# Reshaping an antibody interface with 3-dehydroquinate dehydratase

The target is 3-dehydroquinate dehydratase from Bacillota bacteria. The antibody's site consists mostly of loops, with charged side chains set among aromatic and aliphatic ones.

Target sequence: MKRVLVILGPNLNMVGVREKGVYGDETAESINLQILEHAQKLGYSCEIFQSNHEGDIIDKIHACRGNYDGVVLNAGALTHYSYALHDAIACVRIPFVETHMSNIHAREEFRHKSVIADVCAGQICGFGKFSYFLALDALKNLM

Starting antibody Fv: VH: QVQLVQSGAEVKKPGASVKVSCKASGYDFPFALTHWVRQAPGQGLEWMGYIFPAVNLIKYNEKFKGKATMTSDTSASTAYMELSSLRSDDTAVYYCARELEEGDDLDYWGQGTTVTVSS VL: DIVMTQSPSTLSASVGDRVTITCKASQSIRYDLAWYQQKPGKAPKLLISDASYLQSGVPSRFSGSGSGTEFTLTISSLQPDDFATYFCQQYKSYPYTFGQGTKLEIK

A model of the two together, with the target as the first chain:
């Protein structure tokens, strides 16, 4: 059984967006439950880790060695300026899929650059909660 | 529990300055954008700019360059906007608002700060 | 600057009515548009993002549609709580700009 970690960066515990044309509430907790469900369907053991603190995220990445086979990472705003995060990923020899719900290339100019993209296996952005599901699928061929 | 609590109403004379504060709670303030929006009496909304506190990145609407100065204090989770050389047409309600991490819209707003400029 | 033009400026309607407010952009903004509701003396409240995504806690009688240069906000059956001023806002290009507002009044 492959062991997958989903890392959520600053403020991602506050995200709740309804689907286009769908009625009902959707929260970060609801999205997390759907991530876990999708991972289970893929045959993964899956953990979700969220922190608003860069150091916690770096420590969690370092702890991935020997404990996880792949990582889905939405680092939030850290994506665009944290070279410490870049180096932490580079040190860990397992596949990371950089993930964003929004299309970062259609947002503020500073968000167009990912400083971690070159140490991740790939980048998936712009599909809402399905970005996470696609990232879990992508890991299937990377682990 | 996201809250943006702004400083109280201000009455100023022409030529003075005012500094409006916006204290954030319930989220990680430095990693979110804080926008400023004004609304003159009986009028619509006008975007003034934003600050990204984590790297002190500021984007102004060109109309307000030289009039507005945006700063922040990350240790206090507070954004500030100072308006200089006040004129009567600076009379308005000034709002701060948060940009959602995975969106571009303004999902939480402060209650507004009324600034009145009169002689 | 992208000019956002709302129509009508004022709309009189009764509880139970279906109403439509339009917002026109001076150039294409794709779907980078939000709708806000504002009651007197209160801050604006986000209703809809990206032209059509209904925010959490917003009643399902609100809907948004459109892309490019023309957008609509529809309230399918007006309730007393819906009498307010509505603004559209584009976030495609700086400076971000709002429509002039549509005041929805009780007939």
């Amino acid at each position: 059984m492959k062991r997958v970690l989903v890392i959520l960066g600053p403020n991602l515990n506050m995200v709740g967006v309804r689907e286009k044309g769908v009625y009902g509430d959707e929260t970060a907790e609801s999205i997390n439950l759907q991530i876990l469900e999708h991972a289970q369907k893929l045959g993964y053991s899956c953990e979700i880790f969220q922190s608003n603190h860069e150091g916690d995220i770096i420590d969690k990445i370092h702890a991935c060695r020997g404990n996880y086979d792949g990582v889905v990472l939405n680092a939030g705003a850290l994506t665009h300026y944290s070279y410490a995060l870049h180096d932490a990923i580079a040190c860990v020899r397992i596949p990371f899929v950089e993930t964003h719900m929004s299309n970062i290339h259609a947002r503020e100019e500073f968000r167009h650059k990912s400083v971690i993209a070159d140490v991740c296996a790939g980048q998936i952005c712009g599909f809402g909660k399905f970005s996470y599901f696609l990232a879990l699928d992508a890991l299937k061929n990377l682990m | 529990q996201v809250q943006l609590v702004q400083s109280g109403a201000e009455v100023k004379k022409p030529g003075a300055s005012v500094k409006v504060s916006c204290k954030a709670s319930g989220y990680d303030f430095p990693f979110a954008l804080t926008h400023w929006v004004r609304q003159a009496p009986g009028q619509g909304l006008e975007w003034m700019g934003y600050i990204f506190p984590a790297v002190n990145l500021i984007k102004y609407n060109e109309k307000f360059k030289g009039k507005a100065t945006m700063t922040s204090d990350t240790s206090a989770s507070t954004a500030y906007m100072e308006l200089s050389s006040l004129r009567s047409d600076d009379t308005a309600v000034y709002y701060c608002a948060r940009e959602l991490e995975e969106g571009d819209d303004l999902d939480y707003w402060g209650q507004g700060t009324t600034v009145t400029v009169s002689s | 600057d992208i000019v956002m033009t709302q129509s009508p400026s004022t709309l009189s309607a009764s509880v139970g009515d279906r109403v439509t407010i339009t917002c026109k952009a001076s150039q294409s903004i794709r779907y980078d548009l939000a709708w806000y509701q504002q009651k007197p003396g209160k801050a604006p409240k986000l209703l809809i993002s990206d032209a059509s995504y209904l925010q959490s806690g917003v009643p399902s009688r609100f809907s948004g549609s459109g892309s490019g240069t023309e957008f609509t906000l529809t309230i399918s059956s007006l309730q007393p709580d819906d009498f307010a001023t509505y603004f559209c806002q584009q976030y495609k290009s700086y400076p971000y700009t709002f429509g002039q507002g549509t005041k929805l009044e009780i007939k």

Residues are numbered sequentially along each chain, not by an antibody scheme. All structures and binding outcomes here come from a structure prediction model, and none is measured experimentally.

At the outset, the acidic CDR-H3 loop meets target R107 and R111, while CDR-H1 and CDR-H2 rest against target Y81 and F110. Each round mutates the parent, meaning the best design so far.

## Round 1: Heavy-chain 55

The mutation is V to I at heavy-chain position 55, where the CDR-H2 valine rests on target Y81. It is predicted to be tolerated, without a gain, so the parent stays. Isoleucine keeps the same partner, suggesting that its extra carbon adds little. Elsewhere, light-chain Y53 loses contact with target K20.

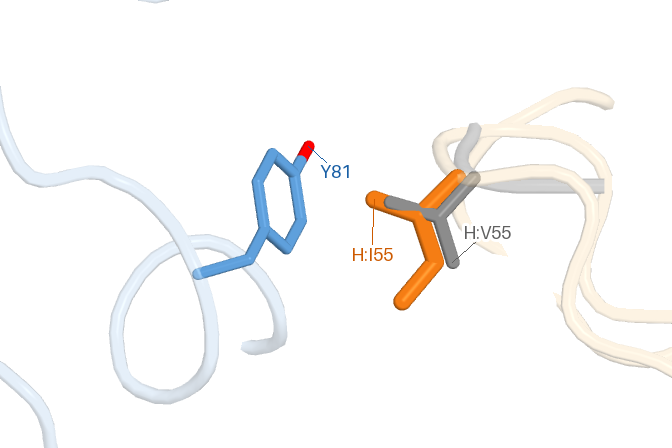
Heavy-chain V to I at position 55 beside target Y81, with the old side chain gray, the new one orange and the target blue. These views use one predicted model apiece and draw its polar contacts as dashes; the text goes by what most predictions agree on, which may be fewer bonds.

## Round 2: Heavy-chain 102

Heavy-chain E102 lies against target L12, V15 and M101, and hydrogen-bonds to N74, S102 and the backbone of M101 and S102. With E to H at position 102, the design ranks lower. No reliable pose emerges, but histidine probably cannot reproduce the carboxylate's hydrogen bonds.

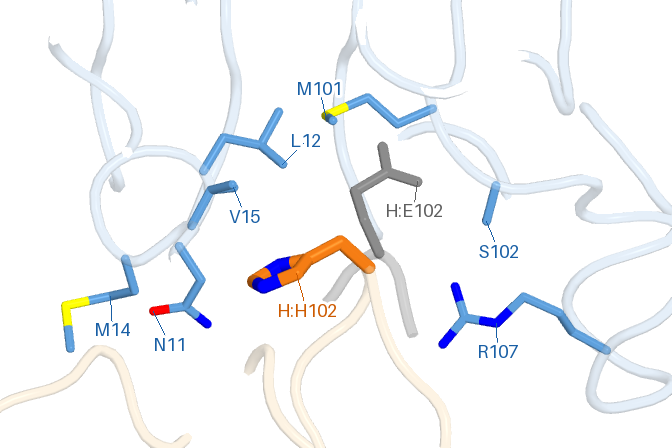
Heavy-chain E to H at position 102, with target L12, V15, M101 and S102.

## Round 3: Heavy-chain 28

In CDR-H1, heavy-chain D28 touches target N52 and makes a backbone hydrogen bond to target N11. Changing D to L at position 28 gives a poorer predicted binder. Its placement is uncertain, though a larger, oily side chain may suit these polar neighbors badly.

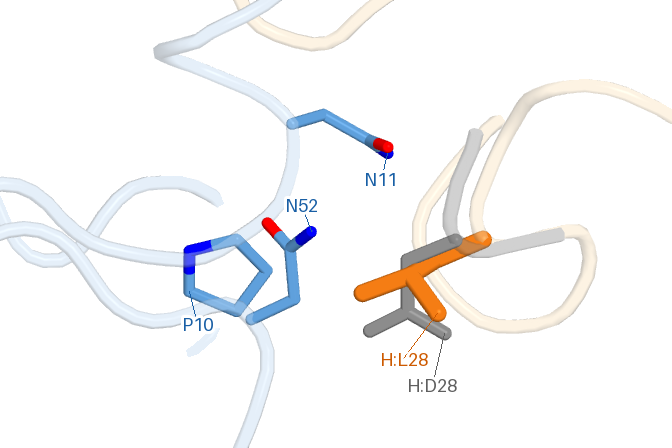
Heavy-chain D to L at position 28, with target P10, N11 and N52.

## Round 4: Heavy-chain 55

The mutation V to L at heavy-chain position 55 replaces the valine on target Y81. The variant ranks lower and has no dependable pose. Leucine branches farther from the backbone than valine or isoleucine, so its shape may be the difficulty.

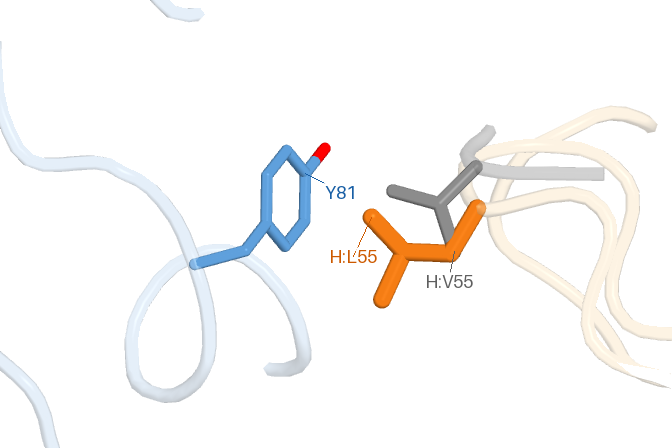
Heavy-chain V to L at position 55, beside target Y81.

## Round 5: Heavy-chain 33

Heavy-chain L33, in CDR-H1, sits against target E108 and F110. The change of L to H at position 33 is predicted to be severely damaging. The complex cannot be placed with confidence, but a rigid, polar ring plausibly fits poorly in leucine's space.

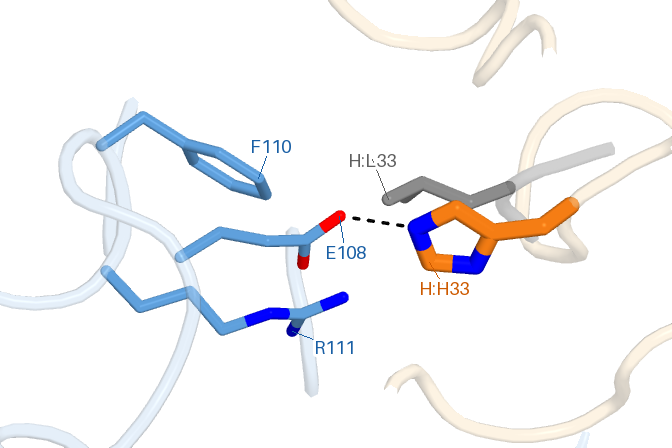
Heavy-chain L to H at position 33, with target E108, F110 and R111.

## Round 6: Heavy-chain 33

With L to F at heavy-chain position 33, the residue facing target E108 and F110 stays hydrophobic. The design is expected to be a much weaker binder, again with uncertain geometry. Since polar and nonpolar rings both fare badly, bulk or shape is the likelier problem.

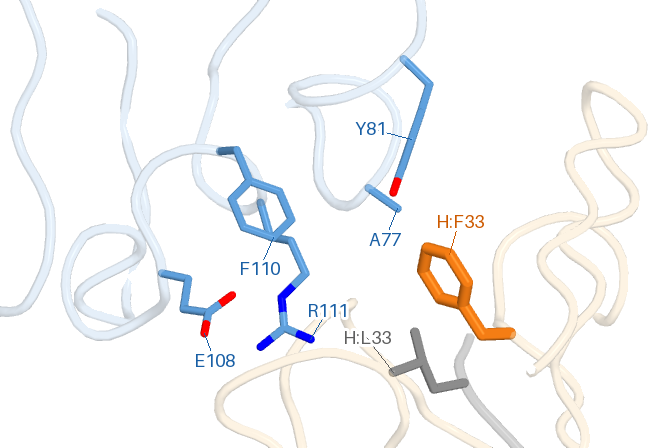
Heavy-chain L to F at position 33, with target Y81, E108 and F110.

## Round 7: Light-chain 96

Light-chain Y96, in CDR-L3, only grazes target E108. After Y to L at position 96, the design ranks far lower and lacks a trustworthy pose. So faint a contact does not explain the loss.

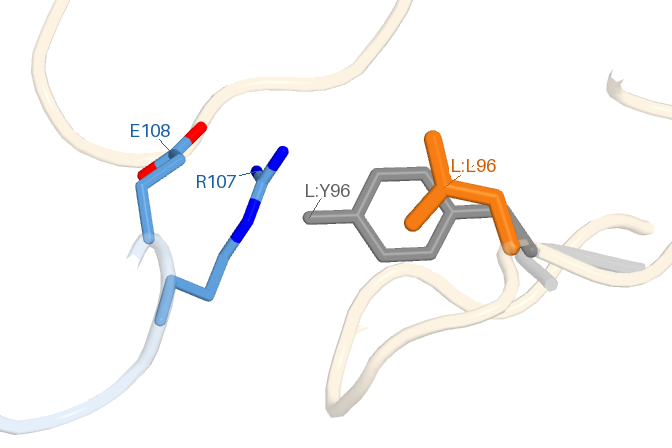
Light-chain Y to L at position 96, with target R107 and E108.

## Round 8: Heavy-chain 101 and 103, light-chain 53 and 96

The heavy-chain mutations are E to I at position 101 and G to Y at position 103. Both original residues make backbone hydrogen bonds to target R107. The glutamate also touches target L12 and G76, bonds to the A77 backbone and forms a salt bridge with R111. The light-chain mutations are Y to R at position 53, which lies on target E19 and K20, and Y to F at position 96, near target E108.

The combination is a poorer predicted binder, with no settled pose. Removing the salt bridge may contribute, but the effects cannot be separated.

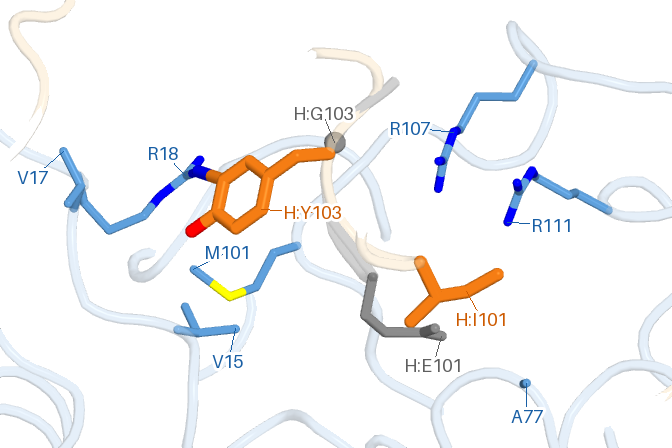
Heavy-chain E to I at position 101 and G to Y at position 103, with target A77, R107 and R111.

## Round 9: Heavy-chain 99

Heavy-chain E99 forms salt bridges with target R107 and R111, close to the like-charged target E108. Mutating E to P at position 99 is predicted to be highly damaging. The new contacts are unclear, but proline removes the charge and may also distort CDR-H3.

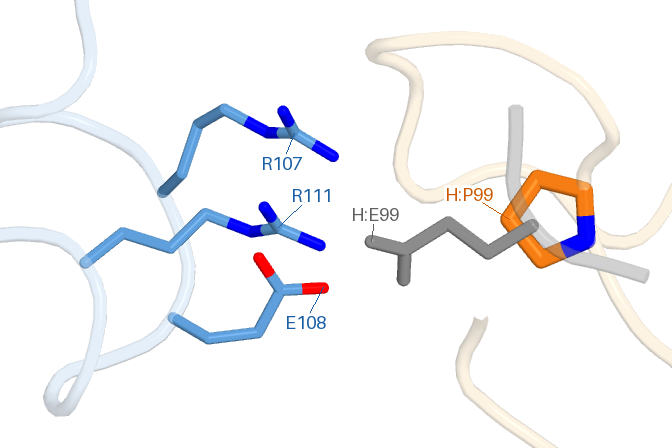
Heavy-chain E to P at position 99, with target R107, E108 and R111.

## Round 10: Heavy-chain 33, light-chain 55, 94 and 96

Here L to Y at heavy-chain position 33, against target E108 and F110, accompanies three light-chain mutations. These are Q to Y at position 55, which brushes target R18, and Y to K at positions 94 and 96, which both brush target E108.

The design ranks far lower, and its pose is unreliable. This agrees with the other rings tried at heavy-chain 33, although the light-chain changes may share responsibility.

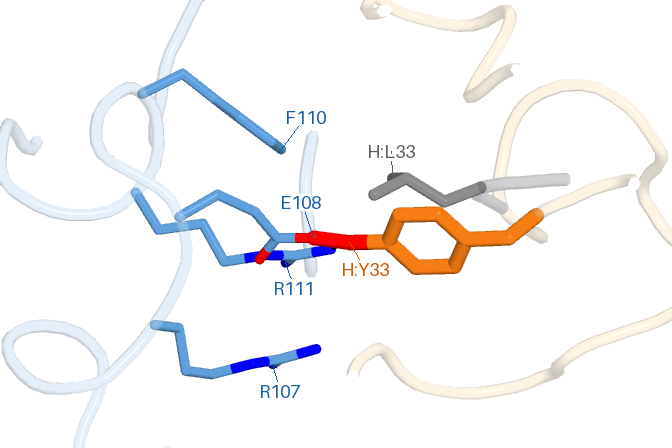
Heavy-chain L to Y at position 33, with target R107, E108, F110 and R111.

## Round 11: Heavy-chain 28

The mutation D to S at heavy-chain position 28 replaces the aspartate beside target N11 and N52. This variant is expected to be a much stronger binder and becomes the parent.

Serine keeps both contacts, while heavy-chain E101 loses its backbone bond to target R107, so the contacts do not account for the gain. Given leucine's result, a small, neutral, polar residue may fit best.

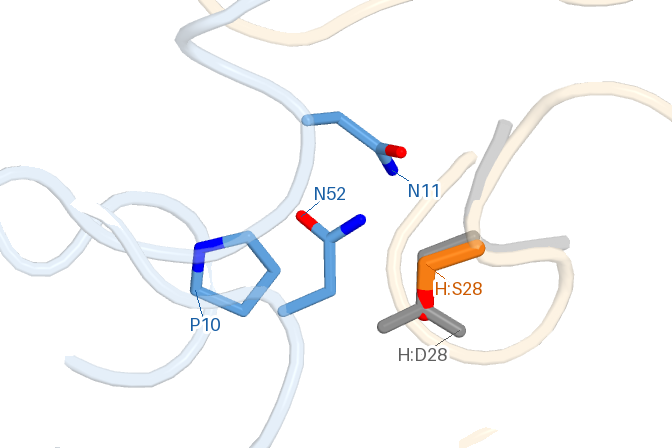
Heavy-chain D to S at position 28, with target P10, N11 and N52.

## Round 12: Heavy-chain 102, light-chain 30, 53 and 54

The change of E to M at heavy-chain position 102 replaces the glutamate bonded to target N74, M101 and S102. Alongside come light-chain R to Y at position 30, Y to D at position 53 and L to Y at position 54. In the parent, the first skims target A106, the second skims target R18 and E19, and the third has no lasting partner.

The modelled interface deteriorates, and the parent stays. Methionine rests on target M14 and V15 without the former hydrogen bonds, and the new light-chain residues make little or no contact. Hydrogen bonds gained elsewhere, to target R18 and R107, apparently do not compensate. Round 2 makes the missing glutamate a plausible cause, though it is not isolated here.

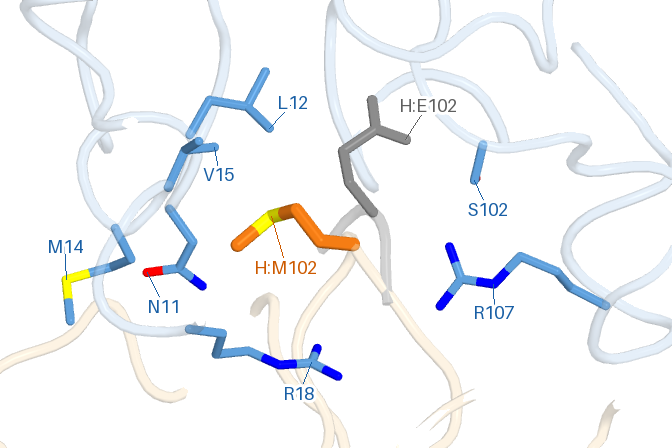
Heavy-chain E to M at position 102, with target M14, V15 and S102.

## Round 13: Heavy-chain 57, 99, 100 and 101

The heavy-chain mutations are L to G at position 57, E to D at position 99, L to V at position 100 and E to G at position 101. L57 touches target F110, L100 touches target N11 and M14, and both glutamates pair with target R107 and R111.

The result is a far poorer predicted binder with no well-defined pose. Shortening all four side chains probably sacrifices packing and charge pairing together.

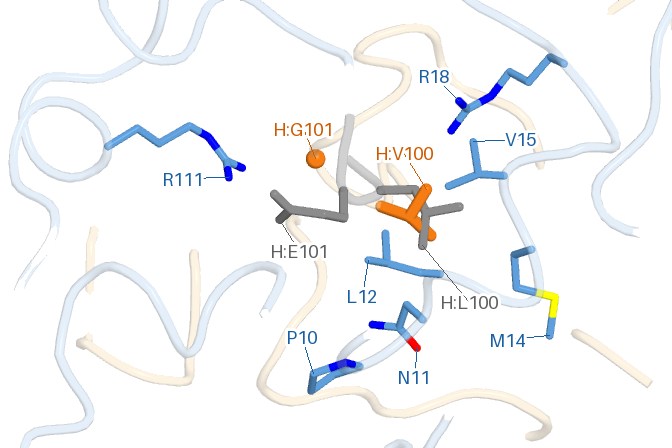
Heavy-chain E to G at position 101 and L to V at position 100, with target N11, L12, M14 and R111.

## Round 14: Heavy-chain 100

The mutation L to I at heavy-chain position 100 alters the residue on target N11 and M14. It ranks level with the parent and is not kept. Isoleucine only grazes target R107, and heavy-chain E101 trades target L12, G76 and the R111 salt bridge for N11. The contacts leave it unclear why this costs so little.

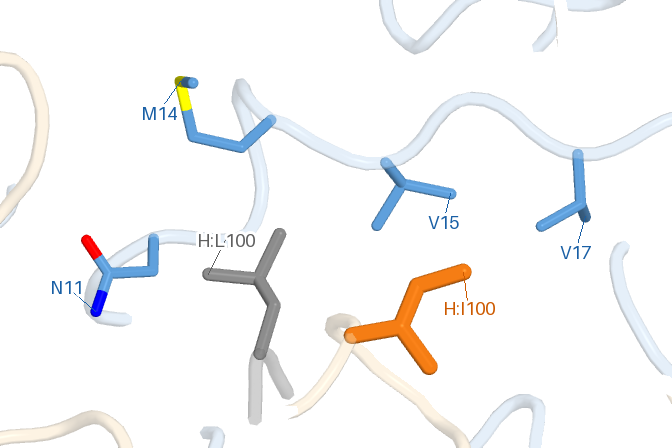
Heavy-chain L to I at position 100, with target N11, M14, V15 and V17.

## Round 15: Heavy-chain 55

With V to M at heavy-chain position 55, an unbranched side chain replaces the valine on target Y81. This is predicted to be advantageous and is carried forward.

Methionine reaches target H80 and F110 as well as Y81, perhaps bending where the branched residues cannot. Light-chain Y94 gains a hydrogen bond to target E108, and heavy-chain F31 a backbone bond to target N11. Heavy-chain L33, Y50 and F52 each lose some packing.

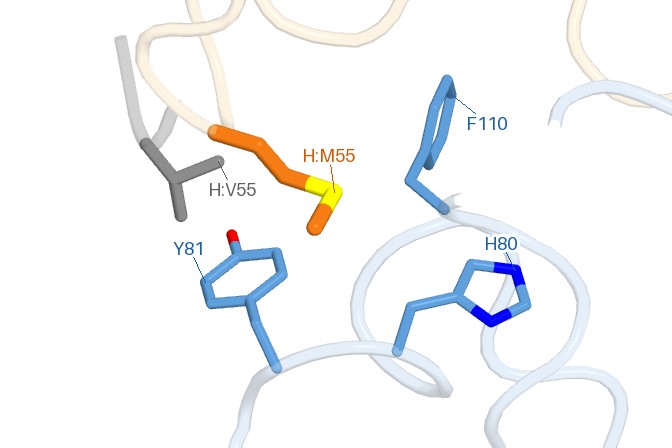
Heavy-chain V to M at position 55, with target H80, Y81 and F110.

## Round 16: Heavy-chain 104

Heavy-chain D104 lies against target R107 in a salt bridge, near the acidic target E108. The change of D to E at position 104 is predicted to be tolerated, and the parent is retained. Glutamate preserves the packing and the bridge, which probably explains the tie.

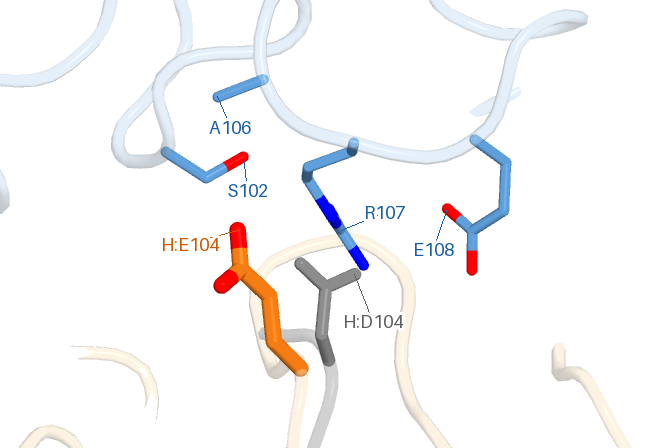
Heavy-chain D to E at position 104, with target R107 and E108.

## Round 17: Heavy-chain 31, 103 and 104, light-chain 96

The heavy-chain mutations are F to A at position 31, G to L at position 103 and D to R at position 104, joined by light-chain Y to R at position 96. The phenylalanine touches target P10, A77 and L78 and makes a backbone bond to N11. The glycine and aspartate engage target R107, and the tyrosine skims target E108.

The modelled interface improves, and all four are kept. Light-chain R96 forms a salt bridge with target E108. Heavy-chain A31 retains only target P10, but heavy-chain V2, Y27 and Y50 now meet target M14, N11 and E108, respectively. Heavy-chain L103 keeps the backbone bond to target R107, while heavy-chain R104 puts a like charge beside that arginine. The new bridge and packing may outweigh this repulsion, but no single mutation can be credited.

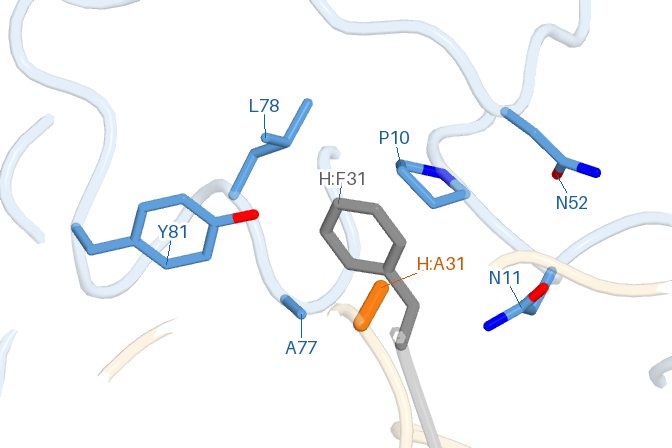
Heavy-chain F to A at position 31, with target P10, N11, A77 and L78.

## The resulting design

The round 17 design is the best overall and is expected to be a much stronger binder than the start. It carries heavy-chain S28, A31, M55, L103 and R104, plus light-chain R96.

Final sequence: VH: QVQLVQSGAEVKKPGASVKVSCKASGYSFPAALTHWVRQAPGQGLEWMGYIFPAMNLIKYNEKFKGKATMTSDTSASTAYMELSSLRSDDTAVYYCARELEELRDLDYWGQGTTVTVSS VL: DIVMTQSPSTLSASVGDRVTITCKASQSIRYDLAWYQQKPGKAPKLLISDASYLQSGVPSRFSGSGSGTEFTLTISSLQPDDFATYFCQQYKSYPRTFGQGTKLEIK

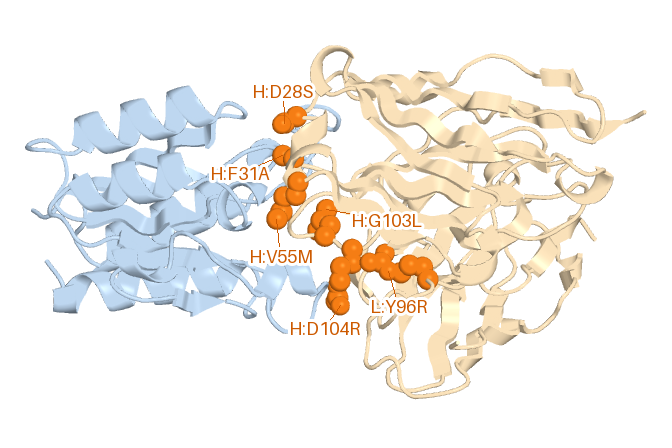
The final complex, with the target pale blue, the binder pale orange and the side chains that differ from the start as orange spheres.

## What this target wants

The predictions favor glutamates at the heart of CDR-H3. Heavy-chain E99 pairs with target R107 and R111, heavy-chain E101 with target R111, and heavy-chain E102 hydrogen-bonds to target N74, M101 and S102. An acid at heavy-chain 104 appears dispensable, at least in combination with other changes.

Around this core, they favor hydrophobic cover for target Y81 and F110 from heavy-chain Y50, F52, A54, L57 and a flexible M55. A small, neutral, polar residue suits heavy-chain 28. Target E108 takes a hydrogen bond from light-chain Y94 and a salt bridge from light-chain R96, although that arginine is tested only in a group.

The predictions argue against rings at heavy-chain 33, leucine at heavy-chain 28 or 55 or at light-chain 96, and giving up the CDR-H3 glutamates.